An exposed leucine on a helix of the target, the ascorbate-specific PTS system EIIA component, lay at the centre of the site covered by a 73-residue, three-helix minibinder. All structures and binding effects described here were computed, and none was measured.

Target sequence: MLLDRVTLEDIEVNLKAEDWREAIQMSARLLLERGAIKESYIDGMIQSVENNGPYIVIAKHIALAHTRPEFGVIHGGLTFATLADGVAFGSDMFDPVKLIITLAATDSESHLEVLSELAEVLMDEEKVTRLIEANSSQAFYDELTKEG

Starting binder sequence: MLTRDERIERLAERFARKLVRIMRKAKERGGSPEEFEKAIRLYIRIMSLAENYSPEGEEIVEKMMEKLKELLQ

The two are predicted to dock like this:
Amino acid sequence: MLLDRVTLEDIEVNLKAEDWREAIQMSARLLLERGAIKESYIDGMIQSVENNGPYIVIAKHIALAHTRPEFGVIHGGLTFATLADGVAFGSDMFDPVKLIITLAATDSESHLEVLSELAEVLMDEEKVTRLIEANSSQAFYDELTKEG
Amino acid sequence: MLTRDERIERLAERFARKLVRIMRKAKERGGSPEEFEKAIRLYIRIMSLAENYSPEGEEIVEKMMEKLKELLQ
């Protein structure tokens, strides 16, 4: 599963973004640099939020950045980024966003499998709090991969 | 070889049964009814993001919800 393959290279903590567009751009950078996505995928995610509102903000402080793969997914990938100051996405119930999970999937089955795995992690509010509060990629990784 | 419709049905059933298993596991850990319902709504909200991924994703989630209702009766 993609969660089992997460490494320190997929995690960034305490990013500083001025707004939600920059937050998406910064949090998708690792996938872009490793060739998992094209820049058009990042543009597609931003355009989708502009057109449809902040539907990617799915729980308090959490956004799951993704869009249709034809915008530019090359390989599957999953990254985690925390935001130092929190960023407003326009979600009355869930702002500010403090954790962005960026998902690139090449097919519906792998997409849904990752969503299902993430949901199990995100149901644990205490774990989510510890993830958001992590002071290093190593601390985030240890909490993410810890059973409990 | 599975047809598109057969794939969708199998995936929908797989994820519906996975959600039931998650719910039973959470219930065994002593959560309140409100906490269980909150967790279920979160799972469904996250899975429903598949609607913004593709028409196939939307169809899988719709059938997952149908099968979930059957399993919870």

That leucine, target Leu112, met binder Phe15, Met47, Ala50 and Ile60. Binder helix 2 ran along the nonpolar surface beside it and reached the neighbouring loops, while helix 1 faced target Glu109, Glu113 and Glu120. Each mutant was made from the best binder so far, termed the parent.

Against the parent, the p.Asn52His/p.Tyr53Ser mutant lost on predicted affinity. At the end of helix 2, Tyr53 had rested against target Pro69 and His111 and hydrogen-bonded to the target backbone at Ala105 and Asp107. Serine offered only a hydrogen bond to target His111, whereas the new histidine preserved contact with target Tyr55. Loss of the tyrosine ring was the likelier cause, although it was not isolated.

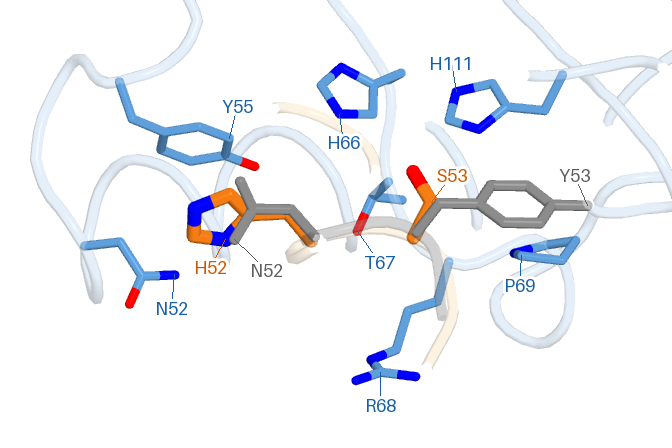
Binder p.Asn52His and p.Tyr53Ser, with old side chains in gray, new ones in orange, and target residues including Tyr55, Pro69 and His111 in blue. Here and below, any dashes link polar atoms that lie close in one sampled model; the description keeps to bonds found in a majority of the models.

With p.Phe15Tyr and p.Ala50Asp, binding was predicted to be severely compromised. Tyr15 in helix 1 retained the contacts with target Leu112, Glu113 and Ser116. Asp50 in helix 2 gained a hydrogen bond to target His111 but placed a charge against target Leu112, where shedding water may have cost more than the bond returned.

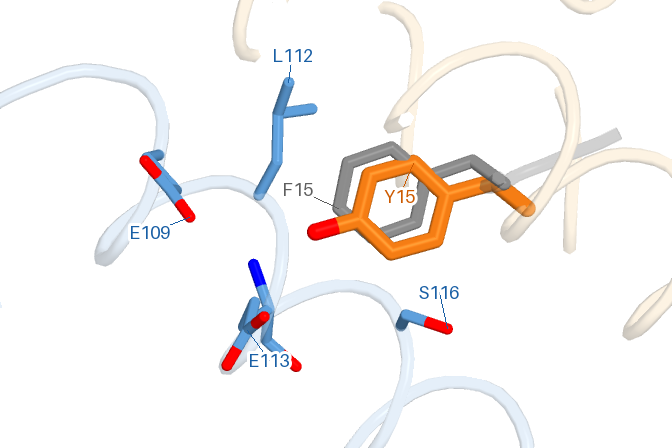
Binder p.Phe15Tyr beside target Glu109, Leu112, Glu113 and Ser116.

Once p.Asn52Ala was introduced, the modelled interaction weakened sharply. Asparagine had leaned on target Tyr55, whereas alanine only grazed target Arg68, and the salt bridge from binder Arg14 to target Glu109 also disappeared. A methyl group appeared too short to brace this end of helix 2 against the loop.

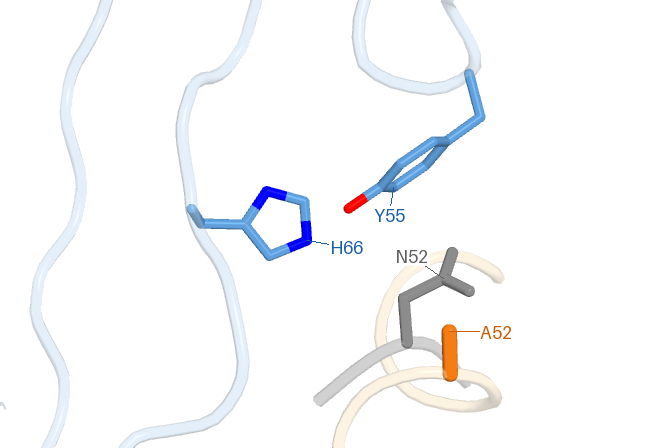
Binder p.Asn52Ala near target Tyr55 and His66.

The p.Glu56Ile substitution was computed to be strongly affinity-reducing. In helix 3, glutamate had lain against target Ser108, which isoleucine scarcely reached. Target Glu109 switched its salt bridge from binder Arg14 to Arg7, and binder Tyr53 lost its hydrogen bond to target Ala105. This polar edge seemed to suit a long polar side chain better than a branched hydrocarbon.

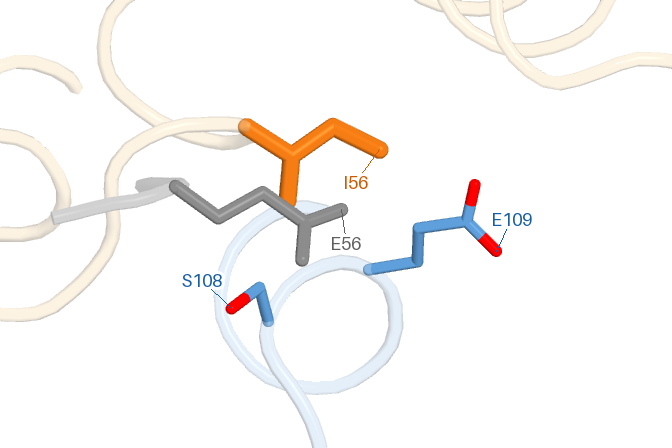
Binder p.Glu56Ile near target Ser108 and Glu109.

The p.Ala39Lys mutant beat the parent on predicted affinity and replaced it. Both side chains at this helix 2 position touched target Met123, so the contacts did not explain the gain. Added positive charge may have complemented the acidic target.

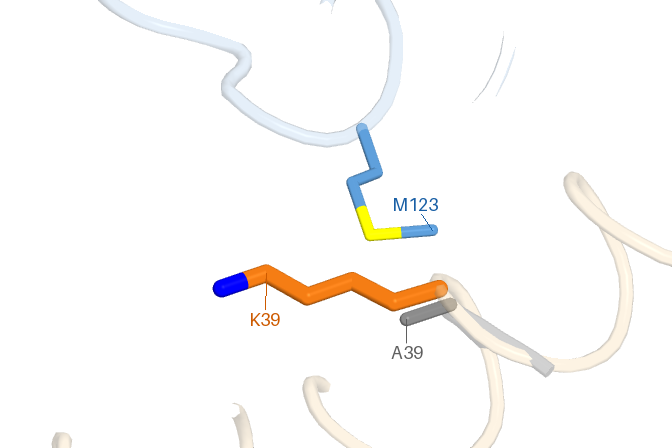
Binder p.Ala39Lys beside target Met123.

With p.Tyr43Phe, binding was expected to be essentially untouched, and the parent was kept. The ring in helix 2 still covered target Ser116, Ala119 and Met123 but no longer hydrogen-bonded to the serine. The hydroxyl therefore looked dispensable, although a new salt bridge from binder Arg10 to target Glu109 may have compensated.

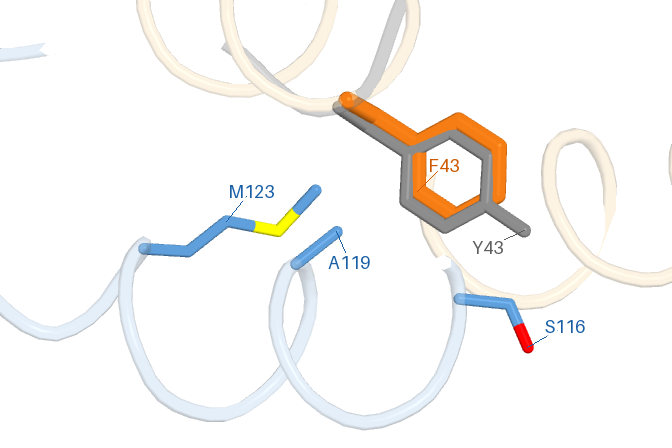
Binder p.Tyr43Phe with target Ser116, Ala119 and Met123.

After p.Leu49Met was introduced, the modelled interaction persisted almost unaltered. Leucine in helix 2 had sat among target Tyr55, Ile58, Leu64 and Leu115, and methionine additionally reached target Ile56 and His66. The cost of ordering a more flexible chain possibly offset the wider contact, and the substitution was not retained.

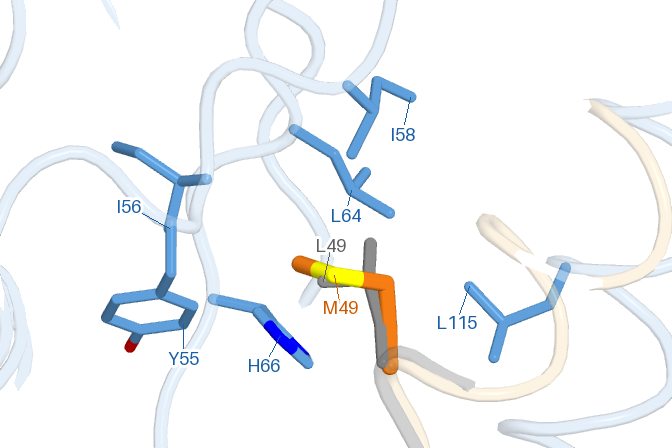
Binder p.Leu49Met among target Tyr55, Ile56, Ile58, Leu64, His66 and Leu115.

Together, p.Glu56Asp, p.Ile60Thr and p.Val61Ala were predicted to be strongly affinity-reducing. Glu56 had met target Ser108, Ile60 had rested on target Leu112, and Val61 had brushed the same leucine. None of the smaller replacements held a lasting contact, suggesting that helix 3 needed longer side chains to reach the target.

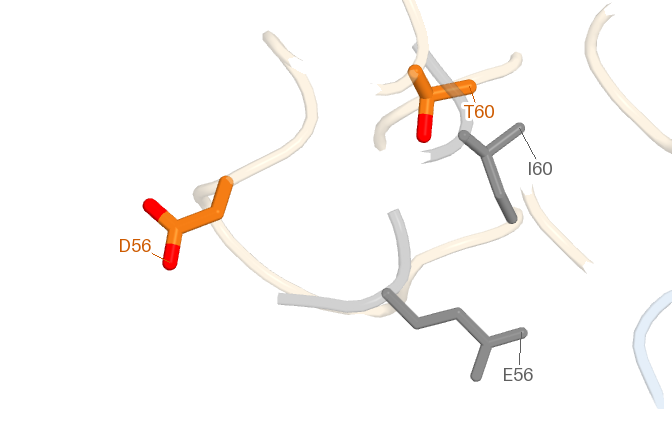
Binder p.Glu56Asp and p.Ile60Thr, with the old binder laid onto the new pose and no target residue close enough to draw.

Against the parent, the p.Phe15Trp/p.Ile46Glu/p.Ile60Thr mutant lost heavily on predicted affinity and could not be placed reliably on the target. Ile46 in helix 2 had occupied a nonpolar patch formed by target Ile58, Leu115 and Ala119, while Phe15 and Ile60 had flanked target Leu112. Burying a carboxylate was a plausible cause, but the bulkier ring and smaller threonine could also have contributed.

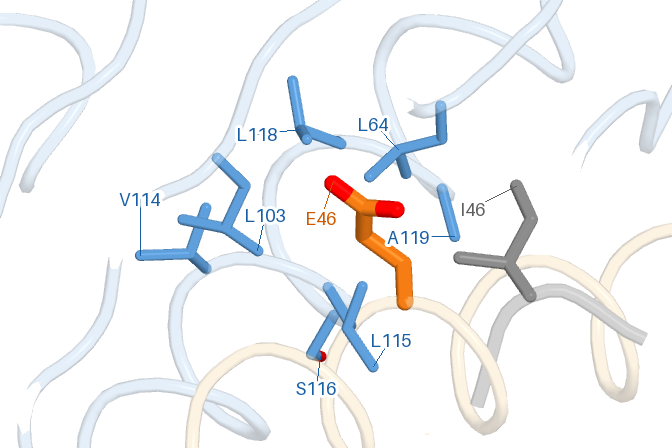
Binder p.Ile46Glu laid onto the parent's pose, near target Leu64, Leu115, Leu118 and Ala119.

With p.Leu49Tyr and p.Tyr53Asn, binding was expected to be badly compromised, and no dependable bound arrangement emerged. Tyrosine may have crowded the space that leucine had filled near target Leu64, and asparagine probably could not replace a ring spanning target Pro69 and His111.

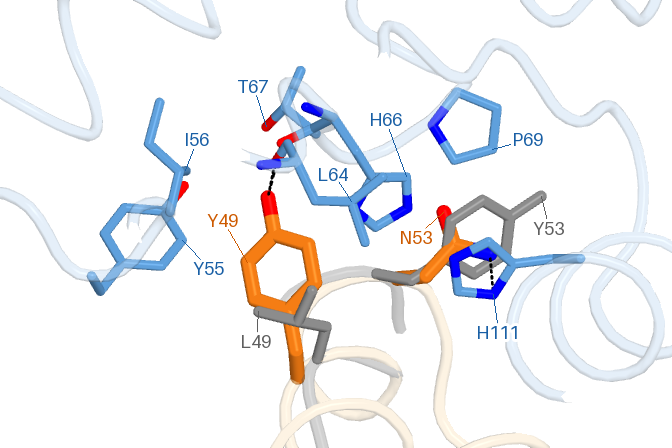
Binder p.Leu49Tyr and p.Tyr53Asn with target Tyr55, Leu64, His66, Pro69 and His111.

Once p.Lys38Arg and p.Ala50Val were introduced into helix 2, the modelled interaction weakened greatly. Arginine preserved the salt bridge to target Glu125. Valine touched target His111 as well as Leu112, but binder Leu42, Arg45 and Leu49 lost contact with target Ile58, Phe94 and Tyr55, respectively. Extra bulk at position 50 may have levered the helix away from those loops.

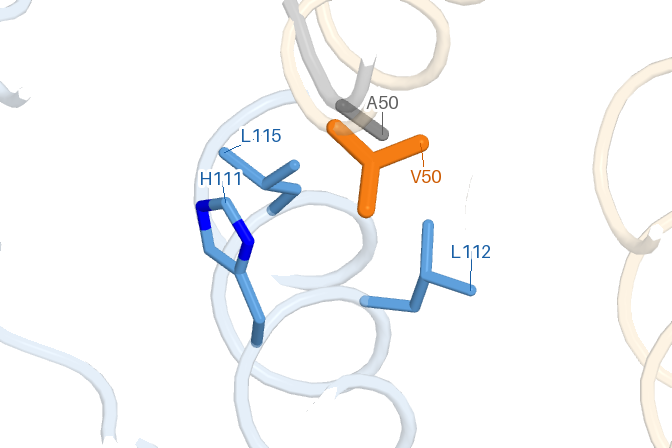
Binder p.Ala50Val beside target His111, Leu112 and Leu115.

The combination of p.Lys18Arg and p.Ile46Val was computed to be affinity-enhancing and was carried forward. In helix 1, arginine kept the hydrogen bond to target Ser116, lay against that residue, and moved the salt bridge from target Glu120 to Glu113. Valine maintained the nonpolar contacts with target Ile58, Leu115 and Ala119. Neither substitution could be credited alone.

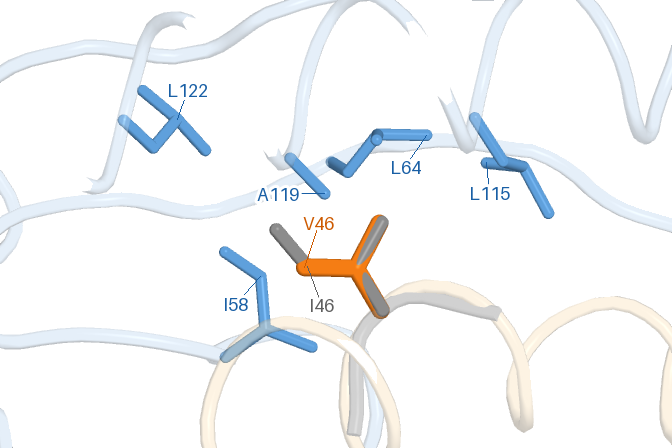
Binder p.Ile46Val among target Ile58, Leu64, Leu115, Ala119 and Leu122.

The p.Leu49Gln/p.Asn52His/p.Pro55Glu mutant won on predicted affinity and became the parent. Gln49 stayed against target Ile58 and Leu64 while adding hydrogen bonds to target His66 and the backbone of target Tyr55. His52 remained on that tyrosine and formed a main-chain hydrogen bond with target Arg68, which Glu55 in helix 3, like the proline before it, only skimmed. Satisfying polar groups around these loops plausibly explained the joint gain.

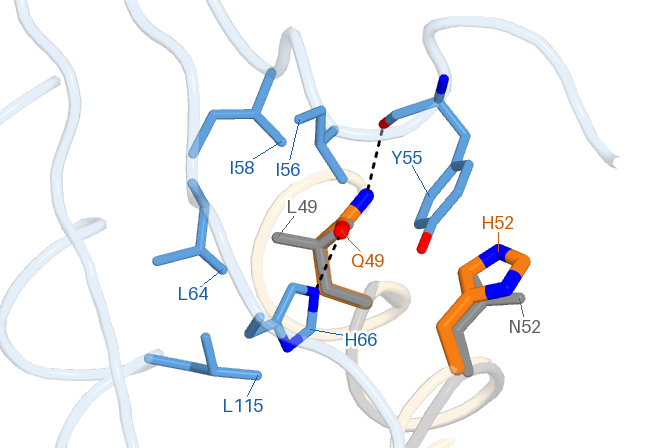
Binder p.Leu49Gln and p.Asn52His with target Tyr55, Ile58, Leu64 and His66.

With p.Lys39Asn, binding was predicted to be largely unaffected, and lysine was retained. In this parent, lysine hydrogen-bonded to the backbone of target Met123. Asparagine touched that residue without the bond, and binder Tyr43 lost its bond to target Ser116, suggesting that neither bond was essential.

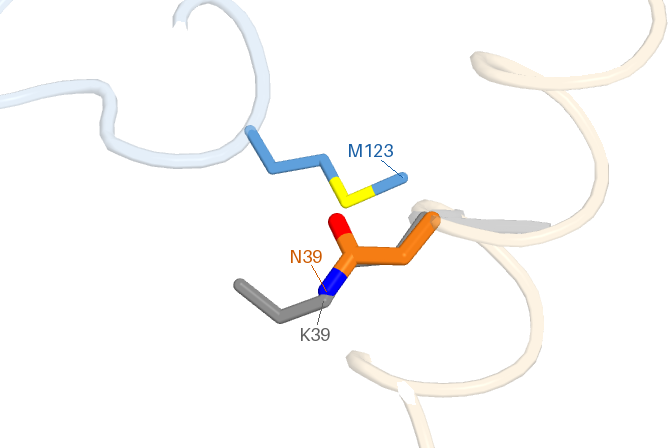
Binder p.Lys39Asn beside target Met123.

After p.Arg18Lys, p.Ala50Glu and p.Glu56Leu were introduced, the modelled interaction weakened. Lys18 lacked the salt bridge to target Glu113, Leu56 disengaged from target Ser108, and binder His52 lost its bond to target Arg68. Glu50 gained hydrogen bonds to target Ser108 and His111, but these apparently did not repay the losses and the charge placed beside target Leu112.

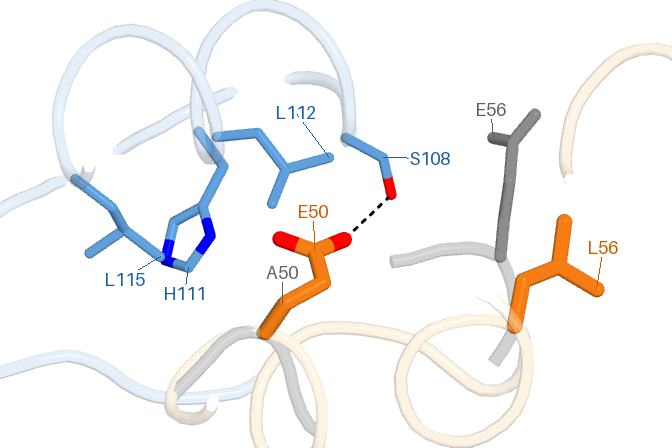
Binder p.Ala50Glu and p.Glu56Leu with target Ser108, His111, Leu112 and Leu115.

Jointly, p.Lys39Ile, p.Tyr43Arg and p.Ile60Arg were predicted to be strongly affinity-reducing, leaving the bound position uncertain. Isoleucine could not reproduce the lysine's hydrogen bond to target Met123. The arginines replaced residues that had covered target Ala119, Met123 and Leu112, surfaces probably ill suited to charged groups.

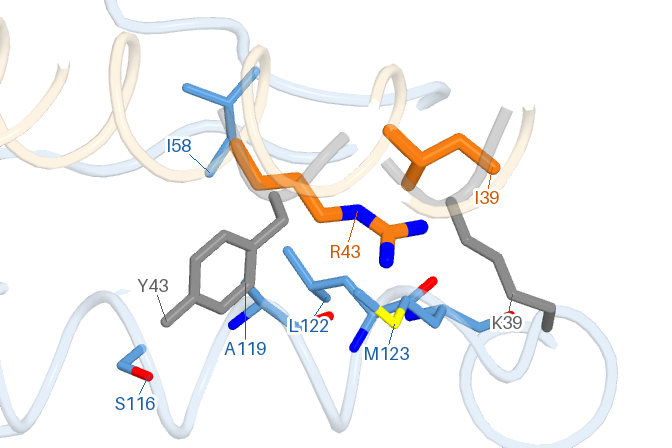
Binder p.Lys39Ile and p.Tyr43Arg laid onto the parent's pose, near target Ser116, Ala119, Leu122 and Met123.

The best design overall carried p.Lys18Arg, p.Ala39Lys, p.Ile46Val, p.Leu49Gln, p.Asn52His and p.Pro55Glu. It was predicted to bind far better than the starting binder, through a confidently modelled interface.

Final binder sequence: MLTRDERIERLAERFARRLVRIMRKAKERGGSPEEFEKKIRLYIRVMSQAEHYSEEGEEIVEKMMEKLKELLQ

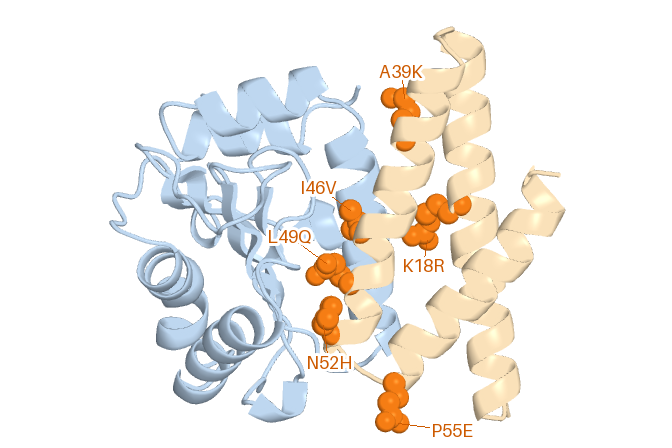
The final complex, with the target in pale blue, the binder in pale orange and side chains that differ from the start as orange spheres.

Overall, the predictions favored covering target Leu112, Leu115, Ala119 and Met123 with nonpolar binder residues: Phe15, Met47, Ile60, an aromatic ring at 43, valine or isoleucine at 46, and a compact alanine at 50. Toward the target loops, they favored binder Tyr53, a residue at 52 able to reach target Tyr55, and hydrogen-bonding Gln49 in combination with His52 and Glu55. At the rim, they favored binder Arg14, Arg18 and Lys38 opposite target glutamates, lysine or asparagine at 39, and Glu56 beside target Ser108. They disfavored alanine at 52 and isoleucine at 56 and, on the evidence of combined substitutions, enlarging position 50, removing the ring at 53, shortening the helix 3 side chains or putting charge on the nonpolar core.